# Reworking a Helical Minibinder Against a Putative Transmembrane Protein from Arecaceae

The target is a putative transmembrane protein from Arecaceae, possibly one domain of it. The binder is a helical minibinder of 77 residues.

Target: MPTRNEITADIHQMGGQASGPDDGRRPVSTFEWIGAATKGVGSACFHALTGPAAGPLLFACICAALAYVTKRRAGKRVLLHRSVSIAALHGGDMALERILDAQEARVHQEALDNVAKEMQKLLDKDPKDISYRELHRLAARLEMSRKEDDAIKMLQKKVQEAEKNKRPHEAQELQMLLVEMLIYKGDYQQALNCKCLEDKEISDARRPLYKTIIYSITGDRRARQYYEEFRGIRSRFHLFDCLDGTPLYGVVHDFDNFVKTVANLKKEIEHARTN

Starting binder: MKEKILEIISEYAAEENLSEFEKKMLEELRSIVESYSDESLKKEALDYLIMVLSTLPGYSAMDFIWKLIREIEYSDF

Structure prediction before any mutation:
């Protein structure tokens, strides 16, 4: 049973305080995640939170928090969608947008119908006309409807086409989404076999992130090494204030919090495999 | 090659309603492109854009970066 001090301390941590594990609170990763997302939402979203359009984004954050609390009040073990847990582990501004998409899908069940056809139609467009937002939104909806295999097949075909046409950066982007879908299925070895996860000189924070996620799930010692690489790449990227020191990095602030969040993802993956 | 990529950057910089993130990214990309003069220029520009994309800056910015990557990658010099 949460105490008044734990709730108060969580609220103060949303105000930018350190979220170290010595706080000793119930699983605060979701509240810390929401607080982190609020500050680490991209500069357009951050500006909206502090500008005249702050109401819609604040309302969305409140809805996400209420959905979380409602699930806990029911006395059941609350599991988030796998795509939401992965978004939180990224610590990027996209995490809030992925939560909003998940909430919309829960309210409108018919939105999950025909998602595979929509994704195929999107992938058949000229690559320059493919909306990154729509591709990731449809992939998350395929995860919500347990149709990861459809997404995997389509993405594998597009990766092969990009490689054949000597478009390695397009292939890398498609493979990063393919890796997420494989992780959702629990096909960890197939995810590790994707070329985008090979050790390369390209500074892509997603490569060590997905590796540390997989190795944390499987209990491999290499998890810590890749977590440090992920943090190292992110810490070197200070181009924009919304990324450095933001609340979204608080979810991944230290390895213990990261591992706790990965443990939740692991439970979500196992639940999806068993229904 | 350099001139074509700088031309693409200038076209994107001329778009209306660019966010501060997009403006800063294009400035840094231009600086990178101006720093290189060899065959690795296209690769260095694309690697930078992938690095920025991997910070997951929000869907609007990601769509902008994605389109820019495609414009540069599909350019044949």
């Amino acid at each position: 049973m949460p105490t008044r001090n734990e709730i108060t301390a969580d609220i103060h941590q949303m105000g930018g305080q350190a979220s170290g594990p010595d706080d000793g609170r119930r699983p605060v990763s979701t509240f810390e995640w929401i607080g982190a997302a609020t500050k680490g939402v991209g500069s357009a979203c951050f500006h909206a939170l502090t500008g005249p359009a702050a109401g819609p984004l604040l309302f969305a954050c409140i809805c996400a928090a209420l959905a979380y609390v409602t699930k806990r009040r029911a006395g059941k073990r609350v599991l988030l969608h796998r795509s939401v847990s992965i978004a939180a582990l990224h610590g990027g501004d996209m995490a809030l947008e992925r939560i909003l998409d998940a909430q919309e899908a829960r309210v409108h069940q018919e939105a999950l119908d025909n998602v595979a056809k929509e994704m195929q139609k999107l992938l058949d467009k000229d690559p320059k006309d493919i909306s990154y937002r729509e591709l990731h939104r449809l992939a998350a909806r395929l995860e919500m409807s347990r149709k990861e295999d459809d997404a995997i097949k389509m993405l594998q075909k597009k990766v092969q086409e990009a490689e054949k046409n000597k478009r390695p950066h397009e292939a890398q982007e498609l493979q990063m989404l393919l890796v997420e879908m494989l992780i959702y299925k629990g096909d960890y070895q197939q995810a590790l076999n994707c070329k985008c996860l090979e050790d390369k000189e390209i500074s892509d924070a997603r490569r060590p992130l997905y590796k540390t996620i997989i190795y944390s799930i499987t209990g491999d010692r290499r998890a810590r090494q890749y977590y440090e690489e992920f943090r190292g790449i992110r810490s070197r990227f200070h181009l924009f204030d919304c990324l450095d020191g933001t609340p979204l990095y608080g979810v991944v602030h230290d390895f213990d919090n990261f591992v706790k969040t990965v443990a939740n993802l692991k439970k979500e993956i196992e639940h999806a495999r068993t229904n | 090659m350099k001139e074509k990529i700088l031309e693409i950057i200038s076209e994107y910089a001329a778009e209306e309603n660019l966010s501060e993130f997009e403006k800063k990214m294009l400035e840094e990309l231009r600086s990178i492109v101006e720093s290189y003069s060899d065959e690795s220029l296209k690769k260095e520009a694309l690697d930078y854009l992938i690095m920025v994309l991997s910070t997951l800056p929000g869907y609007s910015a990601m769509d902008f970066i994605w389109k820019l990557i495609r414009e540069i990658e599909y350019s044949d010099f």

In the starting model, the third and fourth helices of the binder made most of the contacts. On the third, the binder's Asp47 hydrogen-bonded to the target's His169, while Met51, Val52 and Thr55 lay against the target's Phe237. On the fourth, the binder's Tyr59, Asp63 and Trp66 met a target patch that includes Met94, Glu97, Ser131, Tyr132, Arg133 and Glu173. Farther along, the binder's Tyr74 reached the target's Arg167 and Glu170. The site therefore mixes greasy and aromatic surface with charged groups of both signs.

The binding effects reported below are plausible, but they are predictions, as are the structures; nothing was measured. Each round was compared with the baseline, the best design up to that point.

## 1. F21Q, L46Y, Y48V and M51K

Consider F21Q, L46Y, Y48V and M51K together. Relative to the baseline, the affinity of this binder for the target was predicted to be greatly lowered, and the starting design remained the baseline. Before the change, the binder's Phe21 packed on the target's Phe240, Leu46 on His169, and Met51 on Ser203 and Phe237; Tyr48 had no steady contact. The variant settled into no reliable predicted placement, so its new contacts cannot be read. One plausible cost is the lysine's charge, placed where Met51 had met the ring of Phe237, but the four replacements were not separated.

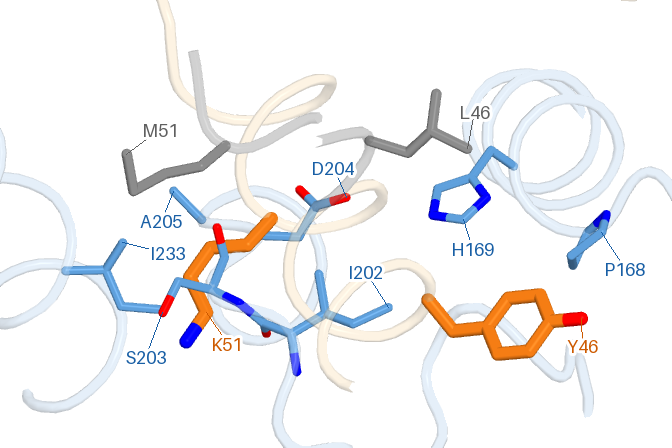
Close-up of L46Y and M51K laid onto the earlier design's pose, with old side chains in gray, new ones in orange, and the target's Pro168, His169, Ile202, Ser203, Asp204, Ala205 and Ile233 in blue. Each close-up shows one of several predicted models, with close polar atoms joined by dashes; only those that persist from model to model count as bonds in the text.

## 2. W66F

W66F was evaluated for its effect on binding to the target, and the computed call was favorable; the variant became the new baseline. The binder's Trp66 had packed on the target's Tyr132 and Glu173. Phe66 kept both and added His169 and Glu170. The binder also shifted: its Asp47 gained hydrogen bonds to Ser203, while Leu46 and Ile50 lost their packing on His169. The smaller phenylalanine ring probably fits this patch more easily than the bulky indole.

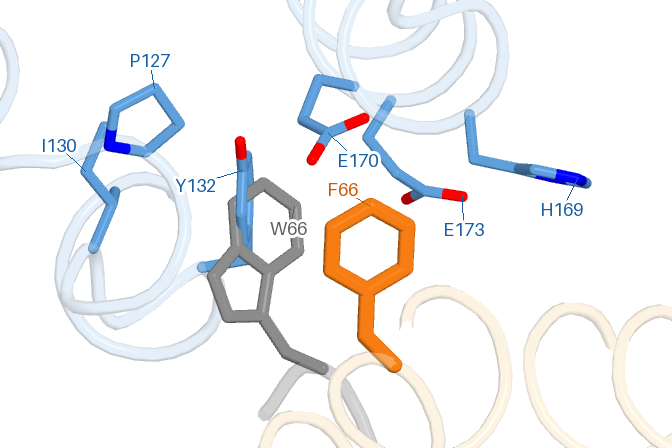
Close-up of W66F with the target's Pro127, Ile130, Tyr132, His169, Glu170 and Glu173.

## 3. S19N

Affinity of the binder for the target following S19N, with the baseline as reference, was predicted to increase, and the replacement was carried forward. Residue 19 lies in a loop of the binder and had no steady contact with the target, either as serine or as asparagine. The only change noted elsewhere was a loss: the binder's Glu28 no longer hydrogen-bonded to the target's His238. The contacts do not explain the gain.

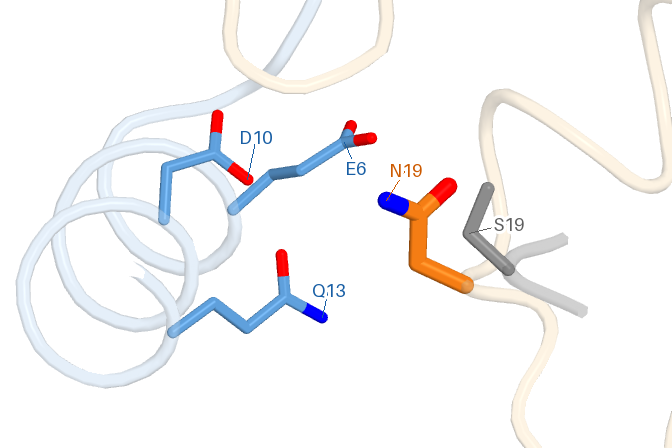
Close-up of S19N with the target's Glu6, Asp10 and Gln13.

## 4. M62E

Consider M62E. Relative to the baseline, the affinity of this binder for the target was predicted to be lowered, so methionine stayed. On the binder's fourth helix, Met62 had packed on the target's Tyr132, Arg133 and His136. Glu62 kept the packing on Arg133 and hydrogen-bonded to His136, but lost Tyr132 and came close to the target's Glu173. Repulsion between those two negative charges may have outweighed the new hydrogen bond.

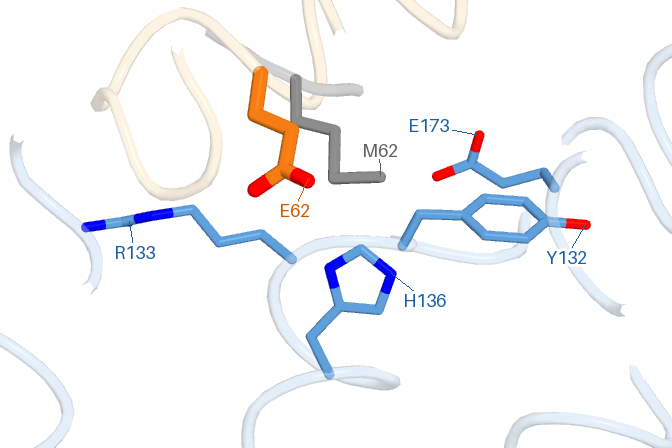
Close-up of M62E with the target's Tyr132, Arg133, His136 and Glu173.

## 5. N19Y, D47N, R70I and E73K

The set N19Y, D47N, R70I and E73K was evaluated for its effect on binding to the target, and the predicted call was strongly unfavorable; the baseline was unchanged. The binder's Asp47 had hydrogen-bonded to Ser203 and formed a salt bridge with Arg236, whereas Asn47 only grazed Ile202. Ile70 still packed on Glu170 but lost arginine's salt bridge to it. Lys73 still packed on His169 but lost glutamate's hydrogen bond. Residue 19 touched nothing before or after. The lost charge pairs probably contributed, though no single replacement can be blamed.

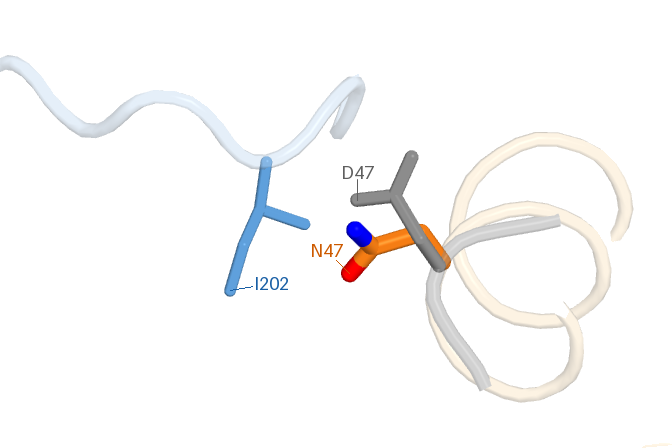
Close-up of D47N, the old binder laid onto the new pose, with the target's Ile202.

## 6. D63P

Affinity of the binder for the target following D63P, with the baseline as reference, was predicted to decrease sharply, and Asp63 was retained. Within the fourth helix, the Asp63 side chain had hydrogen-bonded to the target's Ser131 and to the backbone of Tyr132 and Arg133. With proline, no dependable placement was predicted. Proline cannot make those side-chain hydrogen bonds and tends to disrupt a helix, which likely accounts for the size of the loss.

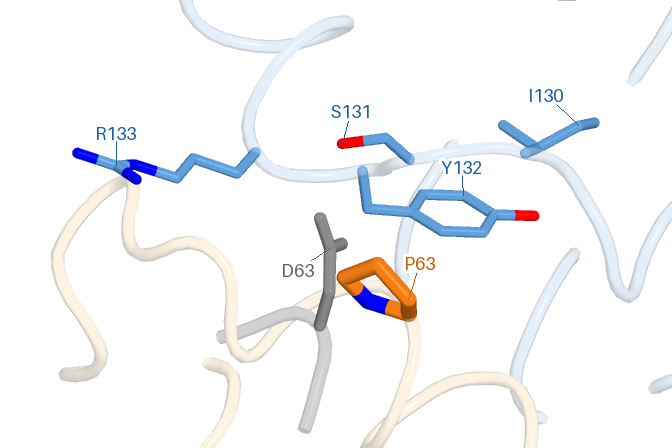
Close-up of D63P laid onto the earlier design's pose, with the target's Ile130, Ser131, Tyr132 and Arg133.

## 7. L41A, I50N, L56G and M62E

Consider L41A, I50N, L56G and M62E together. Relative to the baseline, the affinity of this binder for the target was predicted to be raised, and all four were carried forward. The binder's Ile50 had packed on Ile202 and Asp204; Asn50 kept Ile202, and its side chain hydrogen-bonded to Asp204 and to the backbone of Ser203. Gly56 gave up leucine's packing on Phe237. Glu62 now packed on Tyr132 alone, and residue 41 made no contact in either form. The binder shifted, and Leu46 regained His169. Asparagine's polar amide seems suited to the Ser203–Asp204 stretch, but the credit cannot be divided, especially as M62E alone had been predicted to hurt an earlier baseline.

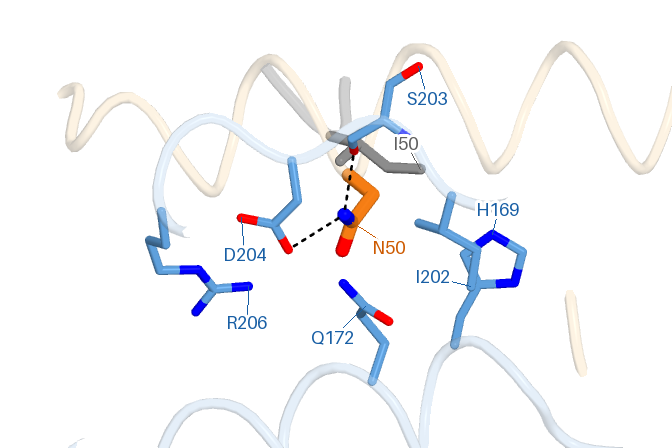
Close-up of I50N with the target's His169, Gln172, Ile202, Ser203, Asp204 and Arg206.

## 8. L53K

L53K was evaluated for its effect on binding to the target, and the computed call was unfavorable; the baseline kept its leucine. The binder's Leu53, on the third helix, had packed on the target's Tyr132. Lys53 exchanged that for a salt bridge with Glu173, but also sat near the like-charged Arg206. That repulsion, on top of the lost packing, may have cancelled the benefit of the salt bridge.

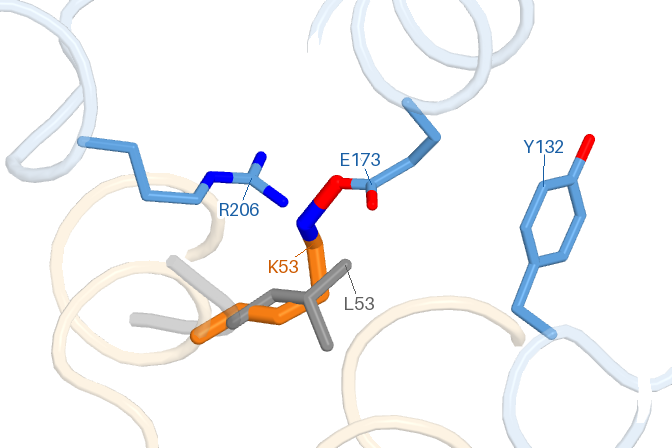
Close-up of L53K with the target's Tyr132, Glu173 and Arg206.

## 9. E73S

Affinity of the binder for the target following E73S, with the baseline as reference, was predicted to decrease, and the replacement was dropped. The side chain of the binder's Glu73 had hydrogen-bonded to His169 and to the backbone of His169 and Glu170, besides packing on Arg167 and His169. Ser73 kept only the hydrogen bond to His169. The binder also shifted, and Asn50 lost its hydrogen bonds to Ser203 and Asp204. Serine is probably too short to replace glutamate's network.

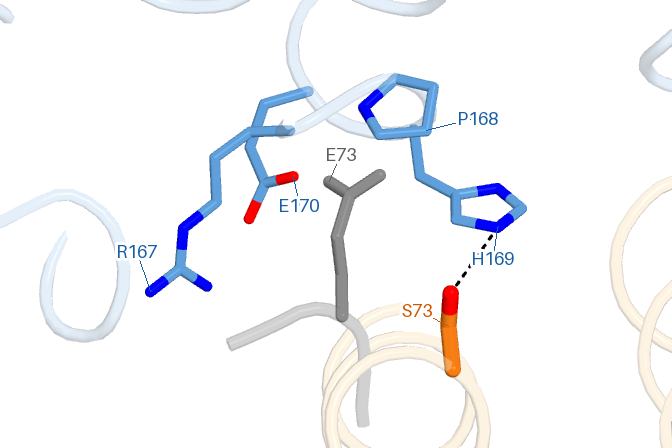
Close-up of E73S with the target's Arg167, Pro168, His169 and Glu170.

## 10. F66Y

Consider F66Y. Relative to the baseline, the affinity of this binder for the target was predicted to be lowered, so Phe66 stayed. Phe66 had packed on the target's Ile130, Tyr132 and Glu173. Tyr66 gained a hydrogen bond to Glu173 but lost Ile130, and the binder's Leu53, Tyr59 and Glu62 all lost their packing on Tyr132. The added polar hydroxyl may suit this largely packed spot less well than a plain ring.

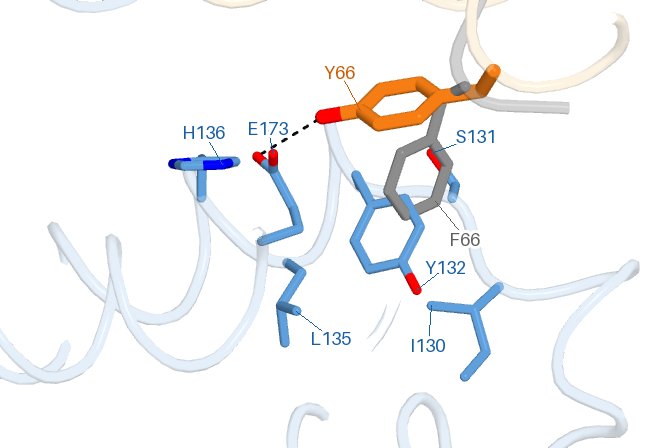
Close-up of F66Y with the target's Ile130, Ser131, Tyr132, Leu135, His136 and Glu173.

## 11. N50R

N50R was evaluated for its effect on binding to the target, and the predicted call was strongly unfavorable; Asn50 was kept. Arg50 formed salt bridges with the target's Glu173 and Asp204 and packed on His169, Gln172 and Ile202. It also approached the like-charged Arg206, the binder shifted, and Asp47 lost its contacts with Ser203. Arginine's size and its charge near Arg206 may have cost more than the salt bridges returned.

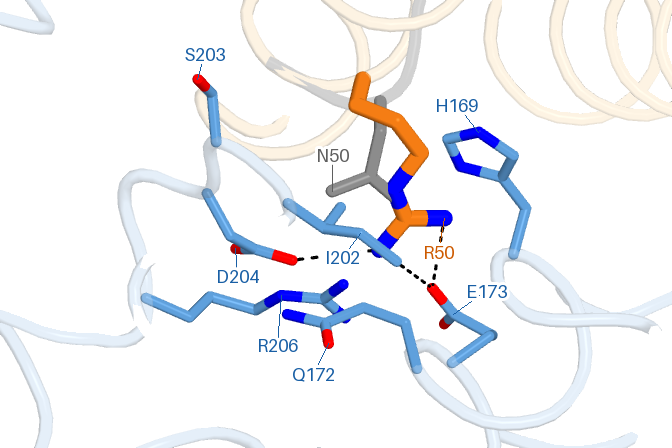
Close-up of N50R with the target's His169, Gln172, Glu173, Ile202, Ser203, Asp204 and Arg206.

## 12. D47S

Affinity of the binder for the target following D47S, with the baseline as reference, was predicted to be maintained, and the baseline was left as it was. The binder's Asp47 had packed on Ser203 and hydrogen-bonded to its side chain and backbone. Ser47 made only slight contact with His169 and Ser203, while the binder's Tyr48 gained packing on Phe237. The contacts alone do not show why so visible a loss cost so little.

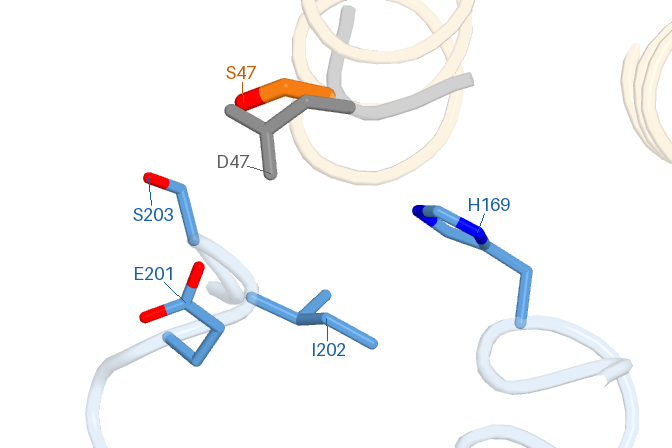
Close-up of D47S with the target's His169, Glu201, Ile202 and Ser203.

## 13. N17Y, Y59D, I69T and R70E

Consider N17Y, Y59D, I69T and R70E together. Relative to the baseline, the affinity of this binder for the target was predicted to be greatly lowered, and none was adopted. The binder's Tyr59 had packed on Met94, Glu97, Tyr132 and Arg133. Asp59 gained a salt bridge with Arg133 but lost Met94 and Tyr132 and lay near the like-charged Glu97. Glu70 lost arginine's contacts with Pro127 and Lys128, barely reaching Glu170. Thr69 still packed on His169, and residue 17 had no contact. Negative charge beside the target's glutamates is a likely part of the cost, but the shares are unknown.

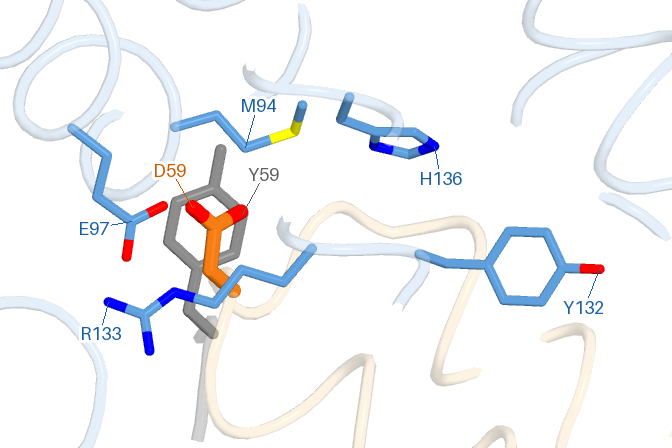
Close-up of Y59D with the target's Met94, Glu97, Tyr132, Arg133 and His136.

## 14. L46Q, Y59S, D63N and F64Y

The set L46Q, Y59S, D63N and F64Y was evaluated for its effect on binding to the target, and the computed call was unfavorable; the baseline held. Ser59 hydrogen-bonded to Glu97 and Arg133 but lost tyrosine's packing on Met94 and Tyr132. Asn63 kept the hydrogen bond to the backbone of Arg133 but not those to Ser131 and Tyr132. Gln46 still packed on His169, and residue 64 had no contact. Losing the broad aromatic ring at 59 may have mattered, though the set was not separated.

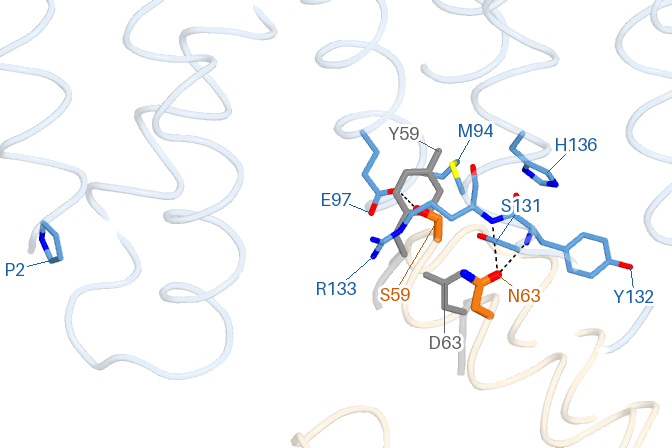
Close-up of Y59S and D63N with the target's Pro2, Met94, Glu97, Ser131, Tyr132, Arg133 and His136.

## 15. S60E

Affinity of the binder for the target following S60E, with the baseline as reference, was predicted to be maintained, and Ser60 was kept. Ser60 had made no steady contact; Glu60 only brushed the target's Arg133. Nearby, Tyr59 lost its packing on Tyr132, and Asp63 lost its hydrogen bond to Ser131. Why these losses did not register is not clear from the contacts.

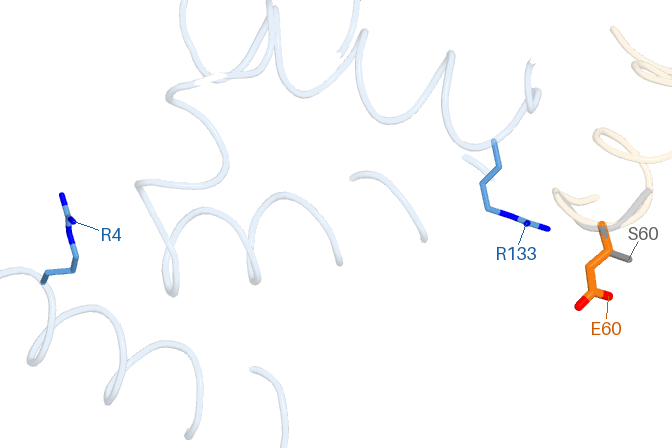
Close-up of S60E with the target's Arg4 and Arg133.

## The best design

The best design was the one reached in round 7. It carries W66F, S19N, L41A, I50N, L56G and M62E, and its affinity was predicted to be far higher than that of the starting binder.

Final binder: MKEKILEIISEYAAEENLNEFEKKMLEELRSIVESYSDESAKKEALDYLNMVLSTGPGYSAEDFIFKLIREIEYSDF

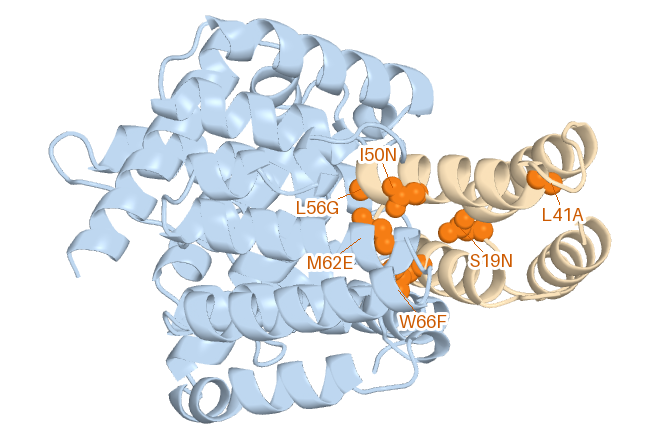
The whole final complex, with the target in pale blue, the binder in pale orange, and the side chains that differ from the start as orange spheres.

## What this target wants from a binder

The predictions favor a binder whose third and fourth helices carry the interface. Position 66 is the clearest case: phenylalanine was preferred to both tryptophan and tyrosine against the target's Tyr132 and Glu173. Position 53 favors a greasy leucine over lysine, and position 73 favors glutamate over serine near His169.

At position 63, aspartate suits the Ser131–Arg133 stretch, and proline should be avoided; asparagine was tried only in a losing set. Position 50 favors asparagine over arginine, while its advantage over isoleucine rests on a combined change. Tyrosine at 59 and arginine at 70 look valuable, but their replacements were always tested in company. So was lysine at 51, a doubtful choice beside Phe237.

Position 47 tolerates serine, and position 60 tolerates glutamate. Glutamate at 62 depends on its surroundings, having lost alone and won in company. Above all, a new salt bridge or hydrogen bond is not enough: the predictions disfavored several that came with lost packing or with like charges brought together.